# Side-chain swaps in a nanobody against GmhB

The target was GmhB, the D-glycero-D-manno-heptose 1,7-bisphosphate phosphatase from Nostocales.

Target sequence: MKSLEDAIAEQQYTLELIPQLEAVYFCPDMKGLVVYRVTRNDAVKLADHTPDGEFLEEKFRYRKPGAGMIFRASIDFDIDLTKSWMIGDRDEDEKAAKAAGVNFMPAEIWHMRFTPGMYEIRQATQSQLEFLEGINLN

Starting nanobody, numbered sequentially along the chain: QVKLEESGGGLVQAGGSLRLSCAASGSTSILFVMGWFRQAPGKEREFVADIILKNGLTYYADSVKGRFTIYRDNYKNTVYLQMNSLKPEDTAVYYCNALDFQRGIKYWGQGTQVTVSS

Backbone model:
């Protein structure tokens, strides 16, 4: 059985393993109206829109294809979404990125970022290629 | 804590234009998005357009794309809806709304009537 407490502990362990991660967001409800944020220091119930859920637009829902988690992260970390990238492998990931105005990178192309030539064979867009070239110089 | 006041509604001939305004007052720094819904008699309230206040990103219902434009002033407390090429099916009460996304609170204005005659 997996409790909310167990889910939080799993995410805090992930954060310890991957120092580059700043936070994990998760939505425990099927309607996408509740969101938690986990950092190395805390776990917080950030919002519960259940009382007014009938008026929360699909794009603000916390379950993809809604972009609620992306918008929340942009507030929490003061992120410029137009300069940001979302990496995902599902159609709902790309739909969430589009709803938030965030650039989308297919996970398949992302995984090939250290093997030049492979992502040129996969139908990568020019903007995807330009982003990958920039990070590879670092 | 946040009050929204619409203005600019009225009667207009088909093909005409109107501009709606929504002024927010009170603790407006907490607002993430402002926008417009509309409700025709006997119909459910429907989304029209909104704008994310921080970055200016806009969204439109398919039925109004290319005809309506939402924008904000530089002080981020007033949003406008420019409605061009109006059709009789645009007739509705237009409601301003705003979202405090961090607290999950929506605010609504009182509505302004738009009537498009053929």
């Amino acid at each position: 059985m997996k409790s909310l407490e167990d889910a939080i502990a799993e995410q805090q362990y992930t954060l310890e393993l991957i120092p580059q991660l700043e936070a994990v967001y998760f939505c425990p409800d099927m309607k996408g109206l509740v969101v938690y944020r986990v950092t190395r220091n805390d776990a917080v119930k950030l919002a519960d829109h259940t009382p007014d859920g009938e008026f929360l637009e699909e794009k603000f829902r916390y379950r993809k294809p809604g972009a609620g988690m992306i918008f929340r992260a942009s507030i929490d970390f003061d992120i410029d979404l137009t300069k940001s990238w979302m990496i995902g492998d599902r159609d709902e990931d790309e739909k969430a990125a589009k709803a938030a105005g965030v650039n989308f990178m297919p996970a398949e192309i992302w995984h090939m970022r250290f093997t030049p030539g492979m992502y040129e064979i996969r139908q990568a867009t020019q903007s995807q290629l330009e982003f990958l070239e920039g990070i590879n110089l670092n | 804590q946040v009050k929204l006041e619409e203005s600019g509604g009225g009667l207009v001939q088909a093909g005409g234009s109107l501009r709606l305004s929504c002024a927010a007052s009170g603790s407006t720094s907490i607002l993430f998005v402002m926008g417009w819904f509309r409700q025709a008699p006997g119909k459910e309230r429907e989304f029209v357009a909104d704008i994310i206040l921080k970055n200016g990103l806009t969204y439109y219902a398919d039925s109004v794309k290319g005809r309506f434009t939402i924008y904000r002033d530089n002080y981020k407390n007033t949003v406008y809806l420019q409605m061009n090429s109006l059709k009789p099916e645009d007739t509705a009460v237009y409601y301003c709304n705003a979202l405090d996304f961090q607290r999950g609170i929506k605010y609504w204005g009182q509505g302004t009537q738009v009537t498009v005659s053929s």

All structures were predicted and every effect was judged by a model's interface score, with nothing measured in the lab.

## Variant 1: K54L/L99N

With K54L/L99N, predicted binding was weaker than for the starting design. The binder's Lys54, in CDR2, had formed a salt bridge with target Asp78, and its Leu99, in CDR3, had rested against target Phe60. The variant could not be placed reliably on the target, so its contacts were unknown. Leucine cannot pair with a carboxylate, and asparagine is a poor partner for an aromatic face, so either swap could have been responsible. The starting design remained the current lead.

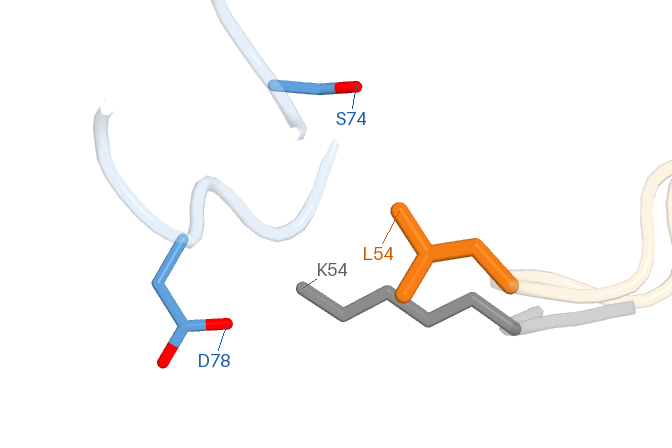
K54L is shown near target Ser74 and Asp78, with the old side chain in gray, the new one in orange and target residues in blue. Here and below, any dashes link polar atoms that lie close in one sampled model; the description keeps to bonds found in a majority of the models.

## Variant 2: L57I/F101V

L57I/F101V was predicted to destabilize the complex and was dropped. The binder's Leu57, in CDR2, had touched only target Ala100. Its Phe101, in CDR3, had filled a pocket made of target Phe60, Tyr62, Gly68, Phe71, Arg72 and Ile75, with a backbone hydrogen bond to Arg72. No dependable binding mode emerged after the swaps. Valine is probably too short to span that pocket, though its effect could not be separated from that of the isoleucine.

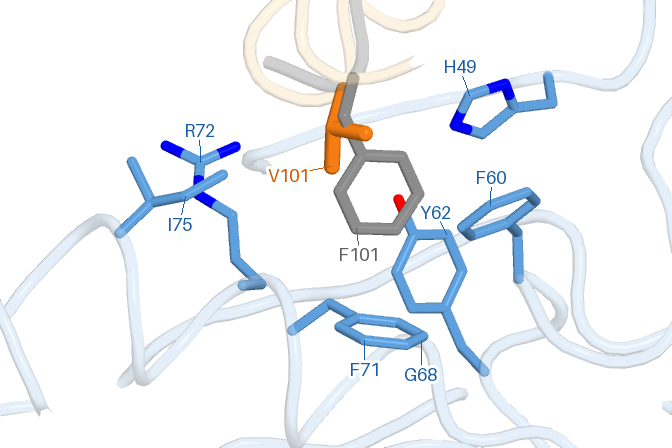
F101V is shown with target His49, Phe60, Tyr62, Gly68, Phe71, Arg72 and Ile75.

## Variant 3: F101L/Q102F

The CDR3 pair F101L/Q102F was inferior to the current lead by the score. The binder's Leu101 kept its backbone hydrogen bond and packing with target Arg72 but lost the rest of the pocket. Next door, Gln102 had lain against target Arg72 and Ile75, whereas Phe102 held only Arg72, again with a backbone hydrogen bond. Binder Ile52 and Leu99 picked up target Phe60 and Leu56, respectively. Moving the ring one position along the loop apparently did not refill the pocket, and neither swap was kept.

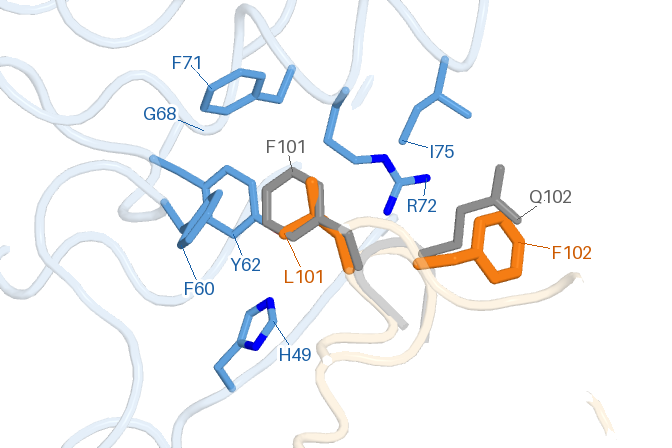
F101L/Q102F is shown with target His49, Phe60, Tyr62, Gly68, Phe71, Arg72 and Ile75.

## Variant 4: K106H

K106H gave stronger predicted binding and became the current lead. The binder's Lys106, in CDR3, had made a salt bridge with target Glu57, packed against target Phe55 and hydrogen-bonded to its backbone. His106 gave up both polar links and settled against target Asp52 and Phe55. Elsewhere in the binder, Arg45 reached target Phe55 and Phe101 gained a backbone hydrogen bond to target His49, while Leu99 left target Phe60. A compact ring may have fitted this target loop better than a flexible lysine, whose salt bridge was evidently dispensable in the model.

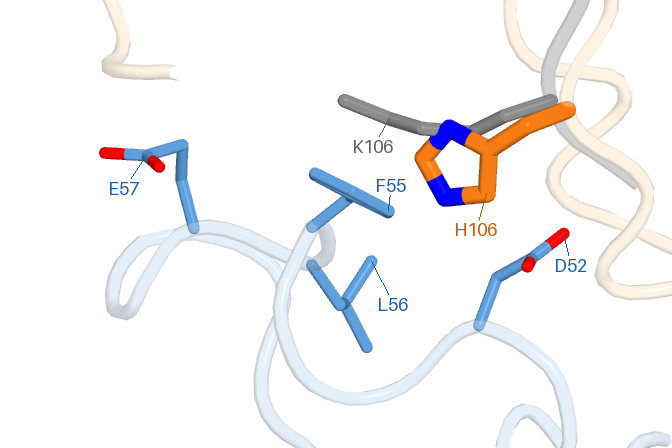
K106H is shown beside target Asp52, Phe55, Leu56 and Glu57.

## Variant 5: L57F/F101L

Predicted binding weakened with L57F/F101L, leaving the current lead in place. The binder's Leu57 had only grazed target Ala100 and Gly101, and the larger Phe57 reached target Thr82 and Gly101. In CDR3, Phe101 had contacted target His49, Phe60, Tyr62, Gly68, Phe71 and Arg72. Leu101 packed against just Phe71 and Ile75, and its backbone hydrogen bond went to Arg72 instead of His49. The underfilled pocket was the likelier cause, although both swaps may have contributed.

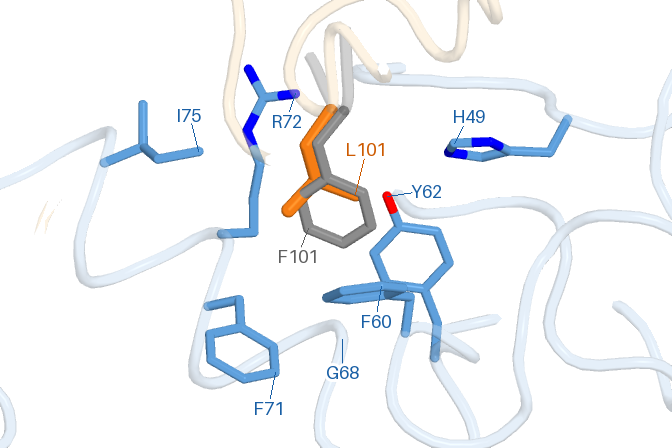
F101L is shown among target His49, Phe60, Tyr62, Gly68, Phe71, Arg72 and Ile75.

## Variant 6: V33A/L57R

V33A/L57R was superior by the score, and both swaps joined K106H in the current lead. In CDR1, shortening the binder's Val33 to alanine reduced its contact with target Phe60 to a light touch. In CDR2, Arg57 packed against target Ala100 and Gly101, which leucine had only skimmed, and hydrogen-bonded to the backbone of target Lys98 and Ala99. Binder Tyr59 gained packing with target Ala99, and binder Leu99 returned to target Phe60.

Those target residues lie at the end of a helix, where free backbone carbonyls suit a long, positively charged hydrogen-bond donor. This offered a plausible explanation, but neither swap was tested alone.

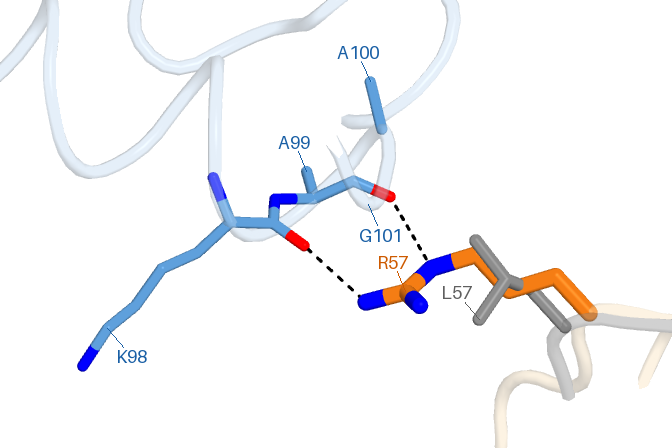
L57R is shown next to target Lys98, Ala99, Ala100 and Gly101.

## Variant 7: Q102L

Q102L left predicted binding about the same and was not adopted. Like the binder's Gln102, leucine lay against target Arg72 and Ile75, but the backbone hydrogen bond to Arg72 disappeared. Binder Ala33 moved closer to target Phe60, and binder Tyr59 lost its packing with target Ala99. This CDR3 position appeared to need a side chain to cover the helix surface more than it needed an amide.

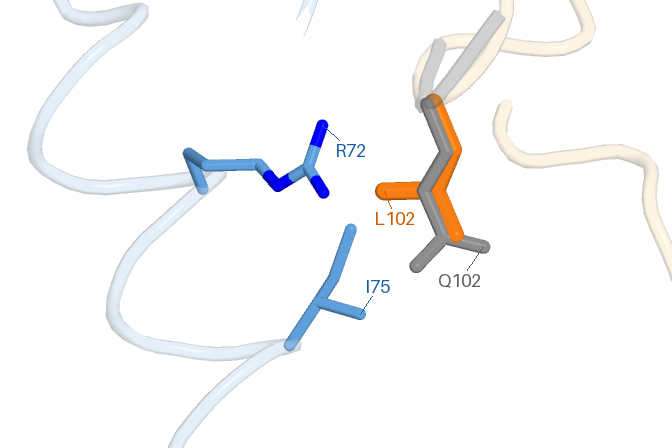
Q102L is shown against target Arg72 and Ile75.

## Variant 8: Y59Q

Y59Q was predicted to make the complex less stable, and tyrosine was retained. The binder's Tyr59, in CDR2, had packed against target Lys59 and Ala99 and hydrogen-bonded to the Ala99 backbone. Gln59 kept only the Lys59 contact. Binder Arg57 also lost its hydrogen bond to target Ala99 and its packing with target Gly101, while binder Leu99 gained target Leu56. Glutamine can donate hydrogen bonds, but it probably lacked the reach and rigidity to bridge the two target residues.

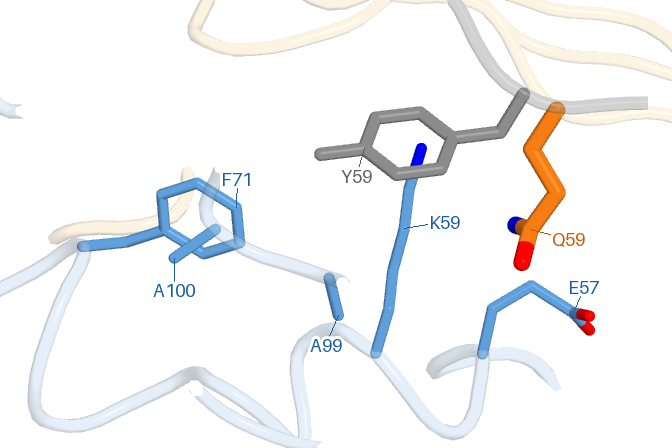
Y59Q is shown with target Glu57, Lys59, Phe71, Ala99 and Ala100.

## Variant 9: F32S/L99I

For F32S/L99I, predicted binding was far weaker, and the current lead stood. The binder's Phe32, in CDR1, had covered target Phe60, Phe71 and Ile75, and its Leu99 had also leaned on Phe60. The model found no trustworthy arrangement for the variant. Small, polar serine would leave that hydrophobic patch uncovered, while isoleucine's branch near the backbone could have disturbed CDR3. Losing the ring seemed the more drastic change, but the pair did not establish that.

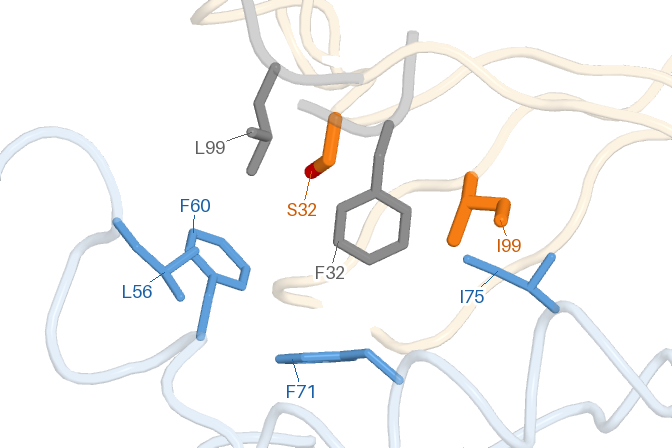
F32S/L99I is shown near target Leu56, Phe60, Phe71 and Ile75.

## Variant 10: R57F/F101L

R57F/F101L proved inferior by the score and was set aside. The binder's Phe57 still lay against target Ala100 and Gly101 but could not reproduce arginine's hydrogen bonds to the backbone of target Lys98 and Ala99. Binder Leu101 again reached only target Phe71 and Ile75, losing the wider pocket and the backbone hydrogen bond to target His49. Binder Tyr59 stopped packing against target Ala99, and binder Leu99 gained target Leu56. Both swaps removed interactions, so the cost could not be assigned to either one.

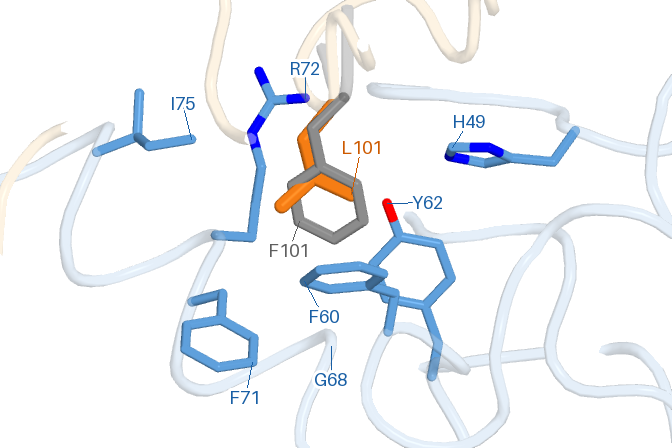
F101L is shown with target His49, Phe60, Tyr62, Gly68, Phe71, Arg72 and Ile75.

## Variant 11: D50M

By the score, D50M was roughly level with the current lead, which kept its aspartate. The binder's Asp50, in CDR2, had formed a salt bridge with target Lys59, whereas Met50 packed against target Phe60. Binder Tyr59 also gained Phe60 while losing its packing with target Ala99. The added hydrophobic contact may have roughly offset the missing charge pair.

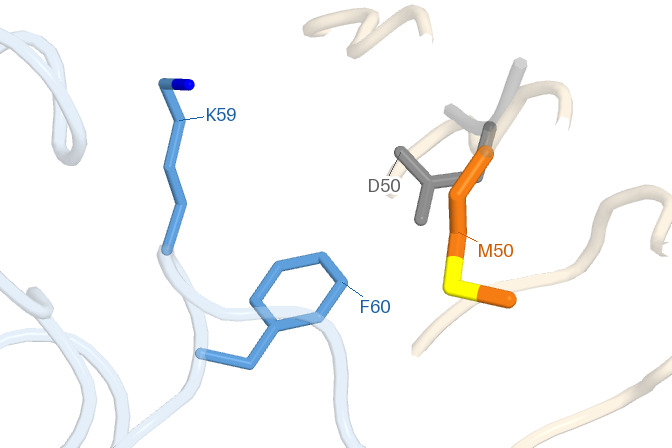
D50M is shown beside target Lys59 and Phe60.

## Variant 12: F101W

F101W was predicted to destabilize the complex and was not carried forward. The binder's Trp101 hydrogen-bonded to target His49 and Tyr62 and kept phenylalanine's packing with target His49, Phe60, Tyr62, Gly68 and Phe71, but it lost target Arg72. Binder Gln102 lost both its packing and its backbone hydrogen bond with Arg72, and binder Arg45 left target Phe55. The bulkier indole may have pushed CDR3 away from that part of the helix. Together with the valine and leucine variants, this suggested a pocket sized for phenylalanine.

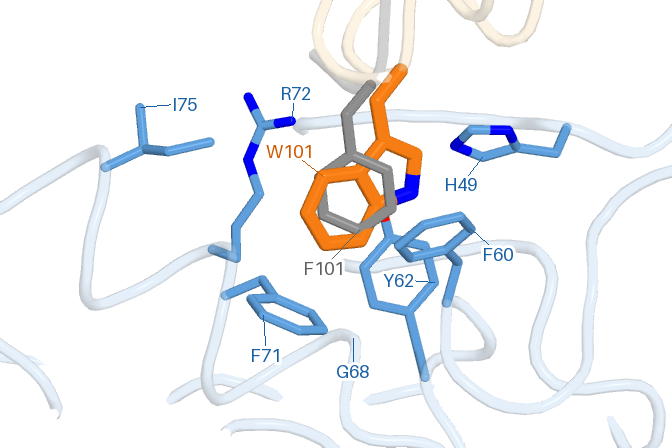
F101W is shown among target His49, Phe60, Tyr62, Gly68, Phe71, Arg72 and Ile75.

## Variant 13: Y59L

Y59L was far inferior by the score, so tyrosine stayed. The binder's Leu59 still touched target Lys59 but neither packed against target Ala99 nor hydrogen-bonded to its backbone. Polar glutamine and nonpolar leucine had now lost the same link, suggesting that tyrosine's long ring and terminal hydroxyl worked together. The contacts did not explain why leucine fared so badly.

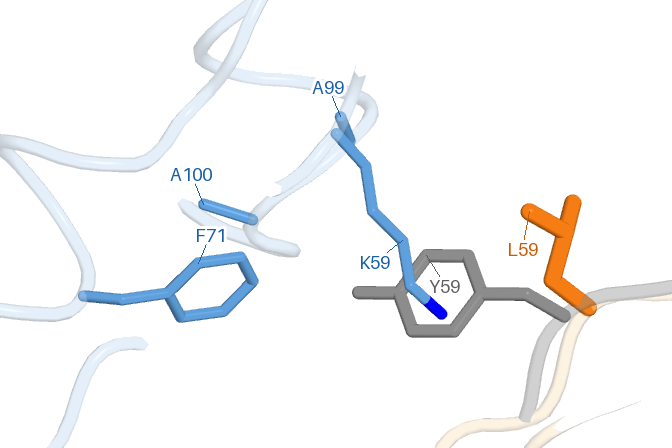
Y59L is shown with target Lys59, Phe71, Ala99 and Ala100.

## Variant 14: G104A

G104A was predicted to stabilize the complex and entered the current lead. The binder's Gly104, in CDR3, had only brushed target His49 and Asp52. Ala104 packed against target His49, Gly53 and Phe55 and formed a backbone-to-backbone hydrogen bond with target Glu54.

Binder Ala33, Phe37 and Leu99 gained packing with target Phe60, Leu56 and Phe55, respectively. In exchange, binder Arg45 left target Phe55, binder Ile52 left target Phe71, and binder Arg57 lost its hydrogen bond to target Ala99. The methyl group probably added surface while limiting backbone flexibility, helping CDR3 lie along the target loop.

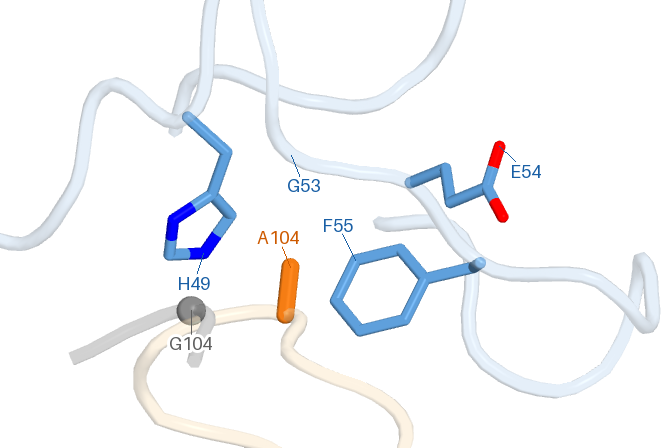
G104A is shown against target His49, Gly53, Glu54 and Phe55.

## Variant 15: L99F

Predicted binding was weaker with L99F, and leucine was kept. The binder's Leu99 had sat against target Phe55 and Phe60. Phe99 kept Phe60 and reached target His49 and Leu56, but lost Phe55. Binder Ala33, Phe37 and Phe101 lost their packing with target Phe60, Leu56 and Phe55, respectively. In return, binder Phe101 gained target His49, His106 gained target Phe55, and Arg57 recovered its hydrogen bond to target Ala99. The ring may have crowded a well-packed region, though these mixed changes gave no clear explanation.

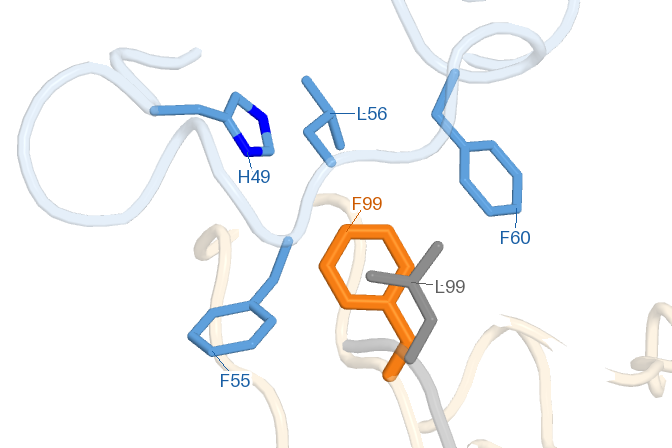
L99F is shown with target His49, Phe55, Leu56 and Phe60.

## The best design

The best design carried V33A/L57R/G104A/K106H. It was far superior to the starting nanobody by the score, and its interface was predicted with confidence.

Final sequence: QVKLEESGGGLVQAGGSLRLSCAASGSTSILFAMGWFRQAPGKEREFVADIILKNGRTYYADSVKGRFTIYRDNYKNTVYLQMNSLKPEDTAVYYCNALDFQRAIHYWGQGTQVTVSS

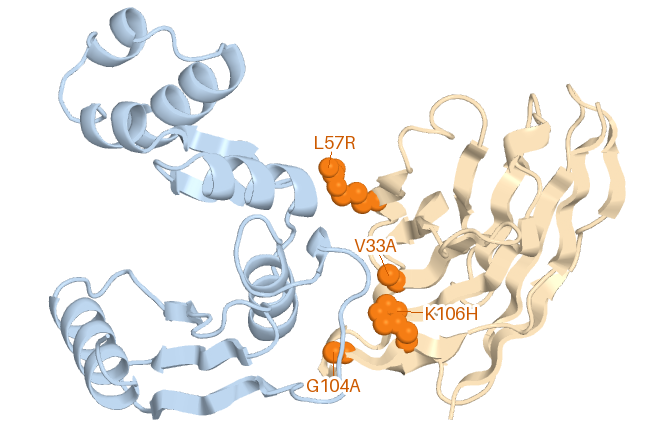
The whole final complex is shown with the target in pale blue, the binder in pale orange and the side chains that differ from the start as orange spheres.

## What GmhB wants from a binder

The predictions favored aromatic cover for the hydrophobic patch around target Phe60, Phe71 and Ile75. Binder Phe101 filled the adjoining pocket by target Tyr62, Gly68 and Arg72, with binder Phe32 alongside. Tryptophan at 101 lowered predicted binding, as did every pair of swaps that shrank either ring. Leucine at binder position 99 fared better than phenylalanine.

At the helix end around target Lys98 and Ala99, the model favored long side chains that donate hydrogen bonds to the backbone. Binder Tyr59 had the clearest support, while Arg57 was tested only together with other swaps and arrived with Ala33.

Along the target loop from His49 to Leu56, the predictions preferred a close fit from compact residues. Binder Ala104 and His106 each improved predicted binding, and both ended up hydrogen-bonded to that loop's backbone.

Salt bridges were a less dependable guide. The one from binder Lys106 was lost in a favorable swap, the one from Asp50 could be traded for methionine packing, and the one from Lys54 to target Asp78 was never tested alone. Binder position 102 accepted glutamine or leucine. Overall, the predictions argued against shrinking the aromatic anchors, adding bulk at binder positions 99 and 101, or giving up the tyrosine's link to the target backbone.